# Mutations in a nanobody against ribonuclease P protein

The target is the ribonuclease P protein component from Verrucomicrobiota.

Target sequence: MAAQTPERLRFGRDTRLKQGRDFARVRQQGQRLVIGCLIANWRPLAAECGSRLGVVTSRKVGSAVARNRARRLLREAFRLHQHELAQPLELVLVARPSIAGKGFADVEQDFLTTLRKAKLLK

Starting nanobody, numbered sequentially rather than by an antibody scheme: QWQLVESGGGLVQAGGSLRLSCTASGFTFDDYFMGWYRQTAGNEREWVAFILDDGSTGYADSVKGRFTISRDNAKNTVYLQMNSLKPEDTAVYYCAAEEEFGLNQSWGQGTPVTVSS

The predicted pose of the binder on its target:
């Protein structure tokens, strides 16, 4: 259970990506899919790693409150479904402006559709 | 209305340096993700670097350690400092403003960079 490694290898299946360099790896080496209110960018990790999530928003999503809500919705979708992933991933979710009008169920559905179409589910 | 203008390209010998600039007008620069791309004849544009609205940066493996992206929001300008240039860095370099990480990009006209051996 306890991690003996640097901060980016701490416990937790939804450990956040912490630096732009982490985003750069996914952008350069990963795959991308746009579904509904989100863009998913991902690359596979070795089986012994835990998955990691980064969430990107911009001011085009709306106010600081709207952006914080978008982040929470995306993080929660990942948290609920990360055990369904066929393999560990570095995953970056980008909130599209259309997320501002959606509730969790809609965001969750877009996320699951993304995972299904990307063949990332068990 | 919305414009990106690159400058600073040119001819340089291998091992040299150039600093590219890209000045934006007509939009809320602070809110955008900015990036540099490059393109050689007959190929798709290749991502080089990004800088997010919070200042976080990322680089393609081919340029890491040699190129530095930065932004000056007061001047609506993003920069690409290119050091230790190689002939394979020869390309037309494009500035991009991105609404979404890697999507909905608006482009400048490009500035050519030639690195001779």

All structures and binding outcomes here are computed, not measured.

## Step 1: E99L and G102L

Both mutations lie in the binder's CDR3. E99 forms a salt bridge with target K60, and G102 makes a backbone hydrogen bond to target R32. Predicted binding is essentially unchanged, so the starting design remains the current lead.

L99 rests against target K60 without the salt bridge. L102 keeps the backbone bond and adds packing against target R27, R32 and N41. A loss at one position may offset a gain at the other.

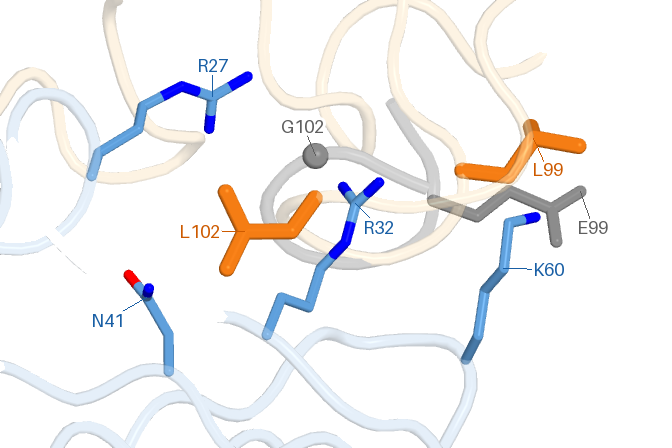
E99L and G102L beside target R27, R32, N41 and K60, with old side chains in gray, new ones in orange and target residues in blue. Here and below, any dashes link polar atoms that lie close in one sampled model; a bond that most other predictions lack is treated as absent in the text.

## Step 2: D31Q and L52F

Binder D31, in CDR1, pairs with the charge of target R59, while L52, in CDR2, lies against target F23. With glutamine and phenylalanine in their places, predicted binding is weaker, and neither is kept.

The variant cannot be placed reliably on the target. Either the missing charge or the added bulk could be responsible.

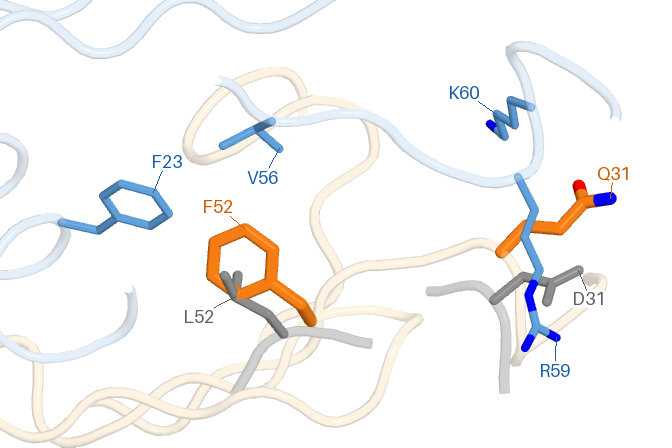
D31Q and L52F with target F23, V56, R59 and K60.

## Step 3: D31N and S56G

Asparagine neutralizes binder D31, the partner of target R59, and glycine replaces S56, a CDR2 residue that grazes target G20. The pair weakens predicted binding and is dropped.

No dependable pose emerges. Charge loss at position 31 is again a possible cause, though glycine may also loosen CDR2.

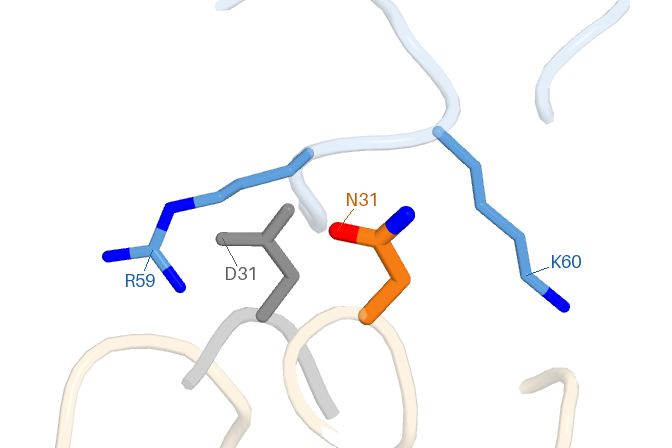
D31N near target R59 and K60.

## Step 4: D31N and G102D

The binder again gives up the acid facing target R59, and gains one at G102, whose backbone bonds to target R32. Predicted binding is much weaker, and the current lead stands.

The new contacts are uncertain. Because step 3 shares D31N and loses less, G102D is the likelier source of the extra cost.

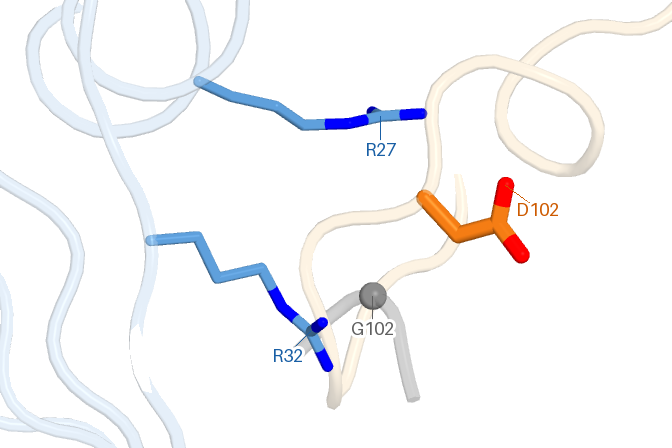
G102D beside target R27 and R32.

## Step 5: D31E and G102D

Glutamate lengthens binder D31 while preserving the charge that pairs with target R59, and aspartate again replaces G102 next to target R32. This combination also gives much weaker predicted binding and is discarded.

There is no reliable pose, but G102D is common to both large losses. Despite the nearby target arginines, a short carboxylate may be poorly placed to recover the cost of shedding water.

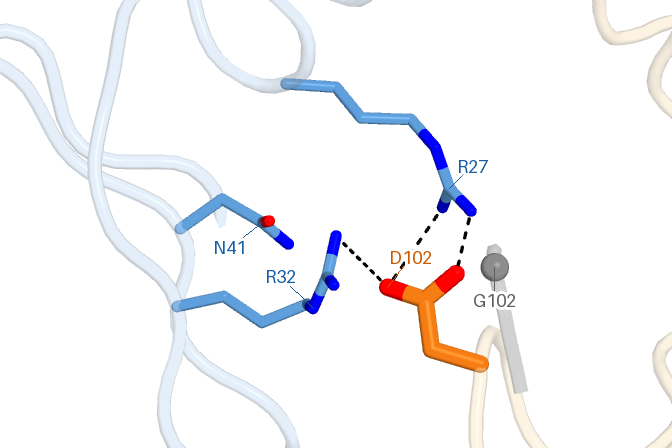
G102D with target R27, R32 and N41.

## Step 6: S56M and G102L

Two small binder residues become larger and hydrophobic: S56, which only brushes target G20, and G102, which meets target R32 through its backbone. Predicted binding is stronger, and this variant becomes the current lead.

M56 packs against target G20 and F23. L102 lies against target R27, R32 and N41 with its backbone bond intact, and binder F101 reaches target V56. Binder L52 and E100 lose contact with target F23 and I39, respectively. The new side chains probably help by covering nonpolar surface, including the arginine stems. Since G102L also appears in step 1, either M56 supplies the gain or E99L masks a benefit there, or both.

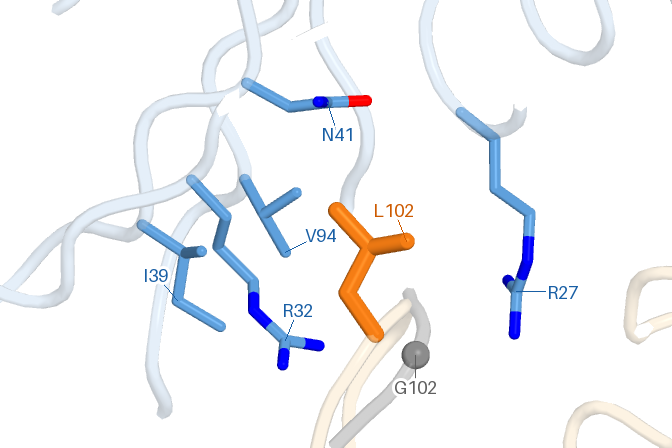
G102L among target R27, R32, I39, N41 and V94.

## Step 7: L102F

An aromatic ring replaces binder L102, which contacts target R27, R32 and N41. The result is weaker predicted binding, so leucine stays.

F102 retains the backbone bond and the contact with target R27, but no longer packs against R32 or N41. New contacts from binder Y37, D53 and E100 do not make up the difference. A flat, rigid ring seems to fit less well than a branched chain.

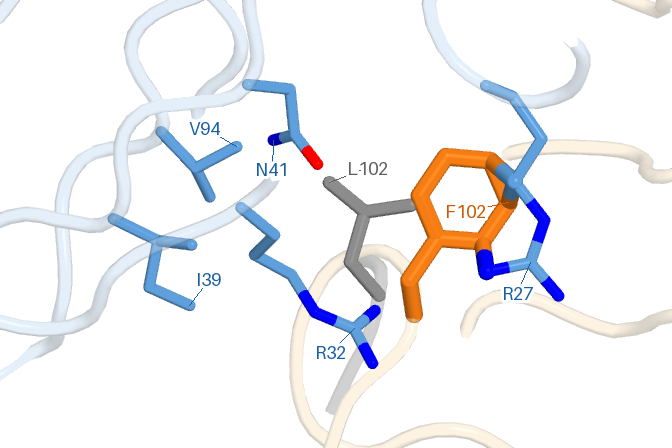
L102F with target R27, R32, I39, N41 and V94.

## Step 8: F50K and M56R

Both CDR2 mutations introduce positive charge. Binder F50 covers target F23, A24 and R27, and M56 meets G20 and F23 on the same target helix. Predicted binding becomes much weaker, and the pair is rejected.

The variant has no well-defined position on the target. Cations probably suit this patch poorly, as it is largely nonpolar and bordered by basic residues.

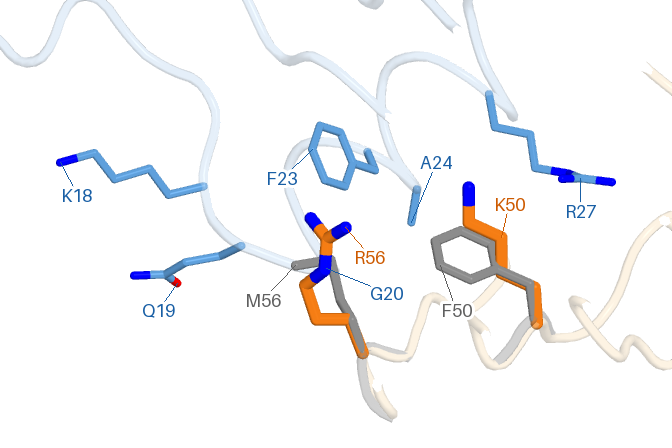
F50K and M56R laid onto the earlier design's pose, with target K18, Q19, G20, F23, A24 and R27.

## Step 9: F33H

In CDR1, binder F33 rests on target V56 and S58. Histidine here makes predicted binding stronger and joins S56M and G102L in the current lead.

H33 keeps only the contact with target S58. Nearby, binder Y32 gains a hydrogen bond to target K60, and binder D53 settles against target S58. A smaller, polar ring may suit the serine and let neighboring residues approach this target loop.

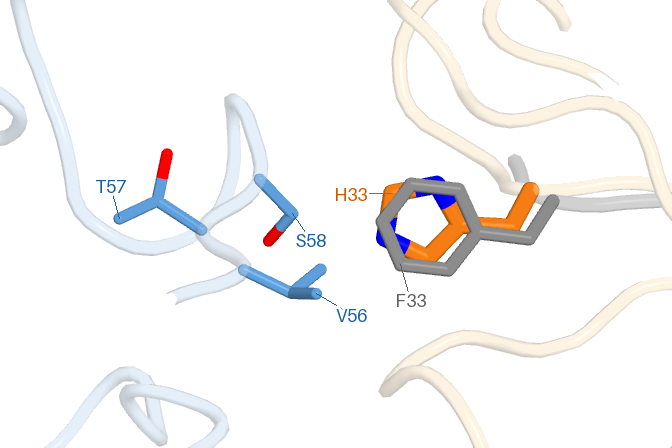
F33H beside target V56, T57 and S58.

## Step 10: E98H

Binder E98, in CDR3, forms a salt bridge with target R27. Changing it to histidine leaves predicted binding much weaker, and glutamate is retained.

H98 makes no persistent contact with the target. Histidine is shorter and mostly neutral, so the lost charge pair is the likely cause.

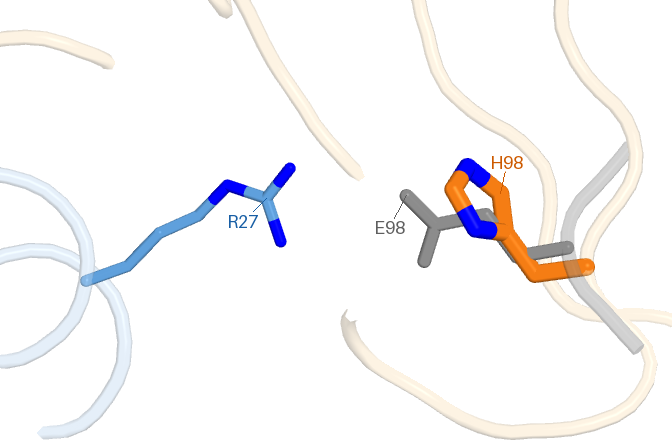
E98H and target R27.

## Step 11: L102W

Tryptophan replaces binder L102, which packs against target R27, R32 and N41 and bonds to R32 through its backbone. Predicted binding is far weaker, leaving the current lead in place.

W102 loses all these interactions and only skims target I39. The indole is probably too large for the site and forces a different arrangement.

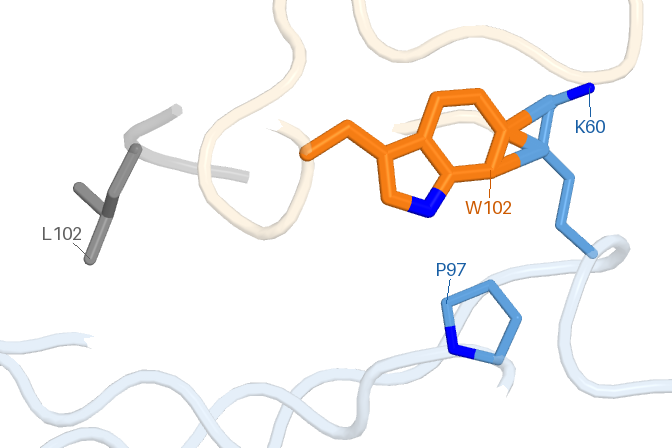
L102W with the old binder laid onto the new pose, showing target K60 and P97.

## Step 12: H33L

Binder H33, in contact with target S58, becomes leucine. Much weaker predicted binding follows, and histidine stays.

The complex cannot be modelled with confidence. Both phenylalanine and histidine support a defined interface, which suggests that this position needs a flat ring more than hydrophobicity.

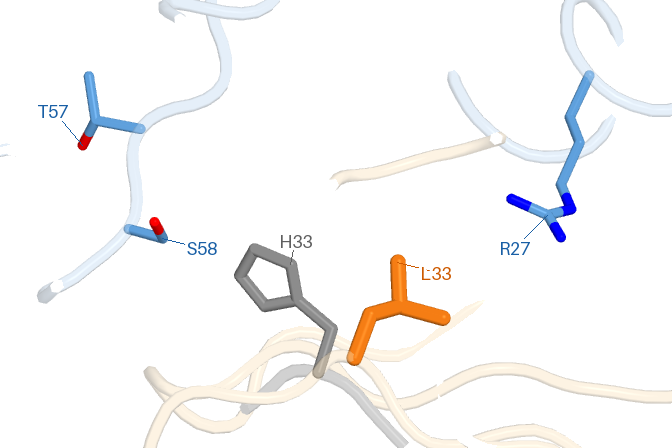
H33L near target R27, T57 and S58.

## Step 13: F101V

In CDR3, binder F101 lies on the target strand residues V56 and V94. With valine instead, predicted binding is much weaker, and the mutation is dropped.

No trustworthy pose is found. Valine is also hydrophobic, but is probably too short to reach this patch.

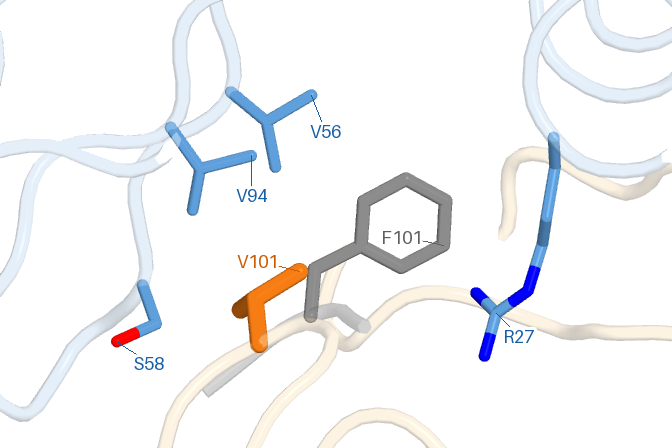
F101V with target R27, V56, S58 and V94.

## Step 14: D30T and F50L

Binder D30, in CDR1, has only marginal contact with target R59, whereas F50 sits against target F23, A24 and R27. Substituting threonine and leucine makes predicted binding far weaker, so neither is carried forward.

The variant's placement is uncertain. Loss of the well-packed ring is the more plausible cause, but an effect of D30T cannot be excluded.

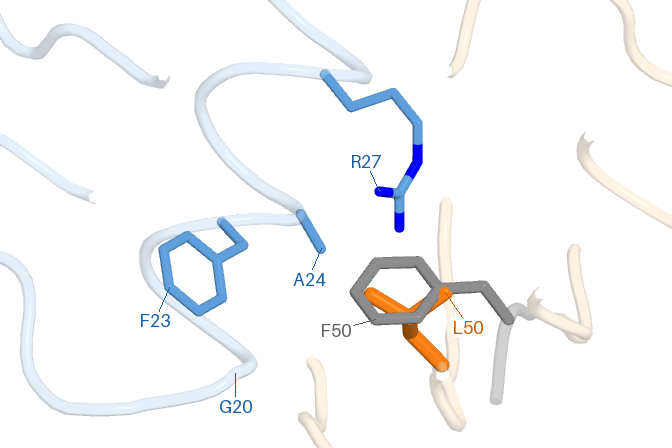
F50L beside target G20, F23, A24 and R27.

## Step 15: F101G

Glycine removes the side chain that binder F101 lays on target V56 and V94. Predicted binding is much weaker, and the current lead keeps phenylalanine.

As with valine, the pose is unresolved, consistent with a need for a large side chain. Glycine may also make CDR3 more flexible.

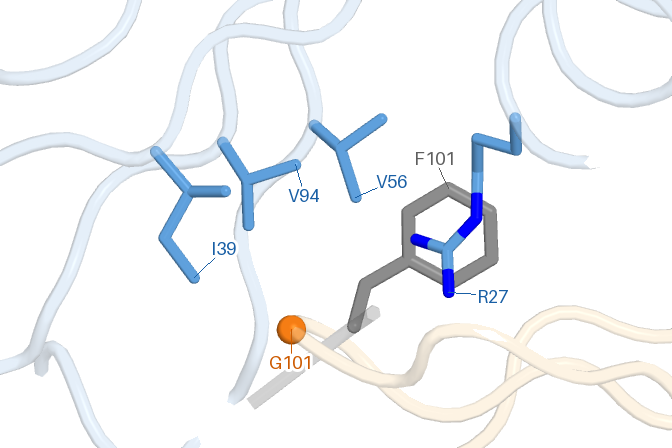
F101G with target R27, I39, V56 and V94.

## Step 16: F50D and F101Y

An acid replaces binder F50 against target F23, A24 and R27, and binder F101, on target V56 and V94, gains a hydroxyl. The variant shows weaker predicted binding and is set aside.

Y101 still contacts both target valines, while D50 finds no lasting partner. Binder Y32 loses its hold on target K60, which binder D31 and D53 now engage. D31 also stops packing against target R59, and binder W47 reaches target G20. The loss more likely comes from position 50, although the contacts do not clearly explain why it is milder than in steps 8 and 14.

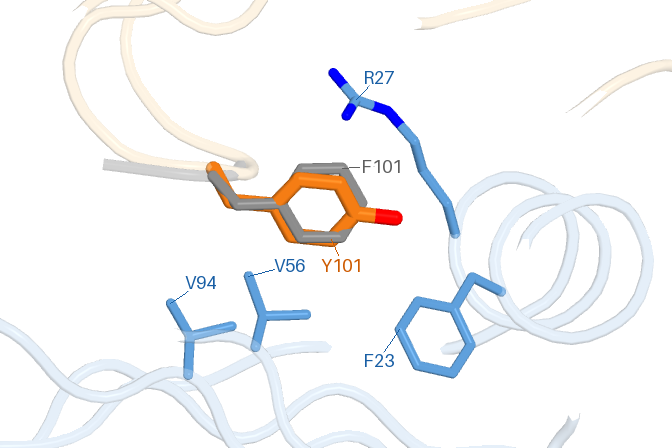
F101Y among target F23, R27, V56 and V94.

## Step 17: D30Y and Y59L

Both binder residues touch the target only lightly: D30 at target R59, and Y59, in CDR2, at target A24 and Q28. Together the mutations give stronger predicted binding, and both enter the current lead.

Y30 packs against target R59 and hydrogen bonds to it through side chain and backbone. Binder D53 adds a backbone bond to the same arginine, and binder F101 contacts target R27. L59 merely grazes target A24. The contacts point to Y30, whose ring and hydroxyl both suit arginine, but neither mutation is tested alone.

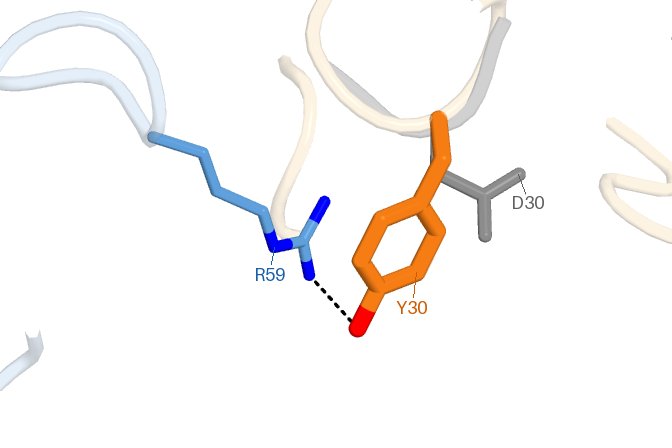
D30Y and target R59.

## Step 18: Y30S and H33F

Serine replaces binder Y30 at target R59, and binder H33, against target S58, reverts to phenylalanine. Predicted binding is much weaker, so the current lead is unchanged.

S30 keeps only the backbone bond to target R59. F33 still meets target S58, but binder D53 loses its packing on target S58 and R59 and its backbone bond to R59. Y30 and H33 may jointly support the contacts along this loop, though their shares cannot be separated.

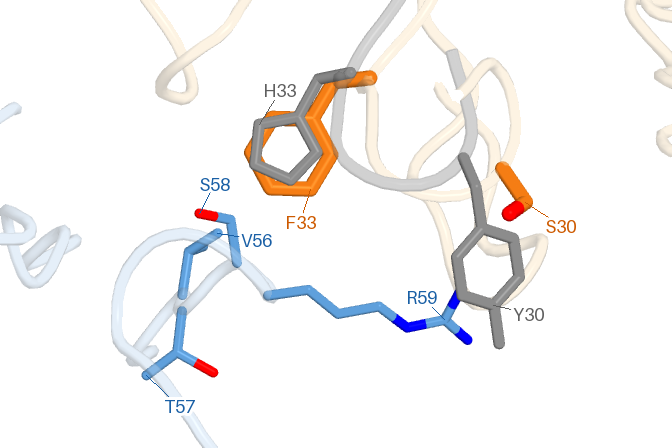
Y30S and H33F with target V56, T57, S58 and R59.

## Step 19: M56S and L102F

Binder M56, on target G20 and F23, reverts to serine, and binder L102, on target R27, R32 and N41, becomes phenylalanine. The pair yields far weaker predicted binding and is not kept.

S56 has no stable target contact. F102 touches target F23, R27 and N41 and keeps the backbone bond to R32, again without packing against it. Binder H33 gains contacts with target V56 and T57, while binder E100 stops packing against target R96 and P97. The loss exceeds that of L102F alone, suggesting that M56 matters, although the current lead has changed since step 7.

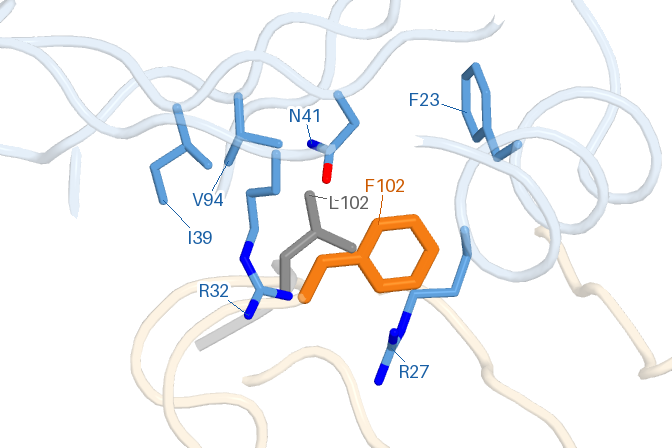
L102F among target F23, R27, R32, I39, N41 and V94.

## D30Y, F33H, S56M, Y59L and G102L combined

The best design is the one from step 17, carrying the mutations of steps 6, 9 and 17. Its predicted binding is much stronger than that of the starting design, and its interface is modelled with confidence.

Final sequence: QWQLVESGGGLVQAGGSLRLSCTASGFTFYDYHMGWYRQTAGNEREWVAFILDDGMTGLADSVKGRFTISRDNAKNTVYLQMNSLKPEDTAVYYCAAEEEFLLNQSWGQGTPVTVSS

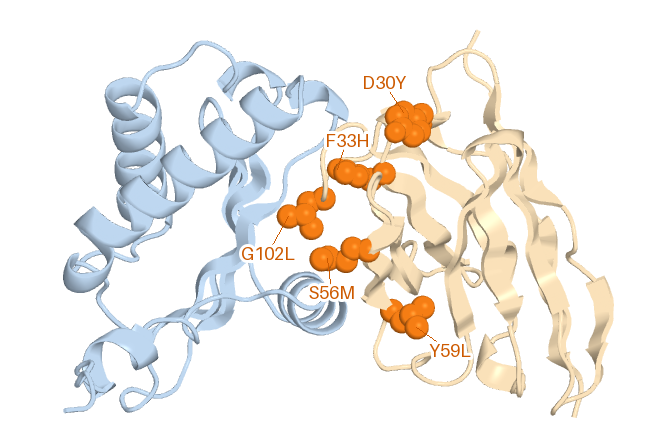
The whole final complex, with the target in pale blue, the binder in pale orange and side chains that differ from the start as orange spheres.

## What the predictions favor

Although the site is rich in arginine and lysine, the predictions favor well-fitted packing supported by precisely placed acids. Target R27 is central: binder E98 forms a salt bridge with it, Y37 hydrogen bonds to it, and W47, F50, F101 and L102 pack around it. Binder E100 pairs with target R96, though it is never varied.

In CDR3, the predictions favor glutamate at 98, a large aromatic residue at 101 over target V56 and V94, and leucine at 102. Against the target helix bearing F23, they favor phenylalanine at binder position 50 and methionine at 56, on evidence from paired mutations. Along the target loop from S58 to K60, they favor histidine at binder position 33 and probably tyrosine at 30.

The binder changes to avoid, by these predictions, are removing the charge at 98, shrinking 101, and placing leucine at 33 or a bulky ring at 102. Paired mutations also argue against an acid at 102, positive charges at 50 and 56, loss of the ring at 50 and, less clearly, replacing D31.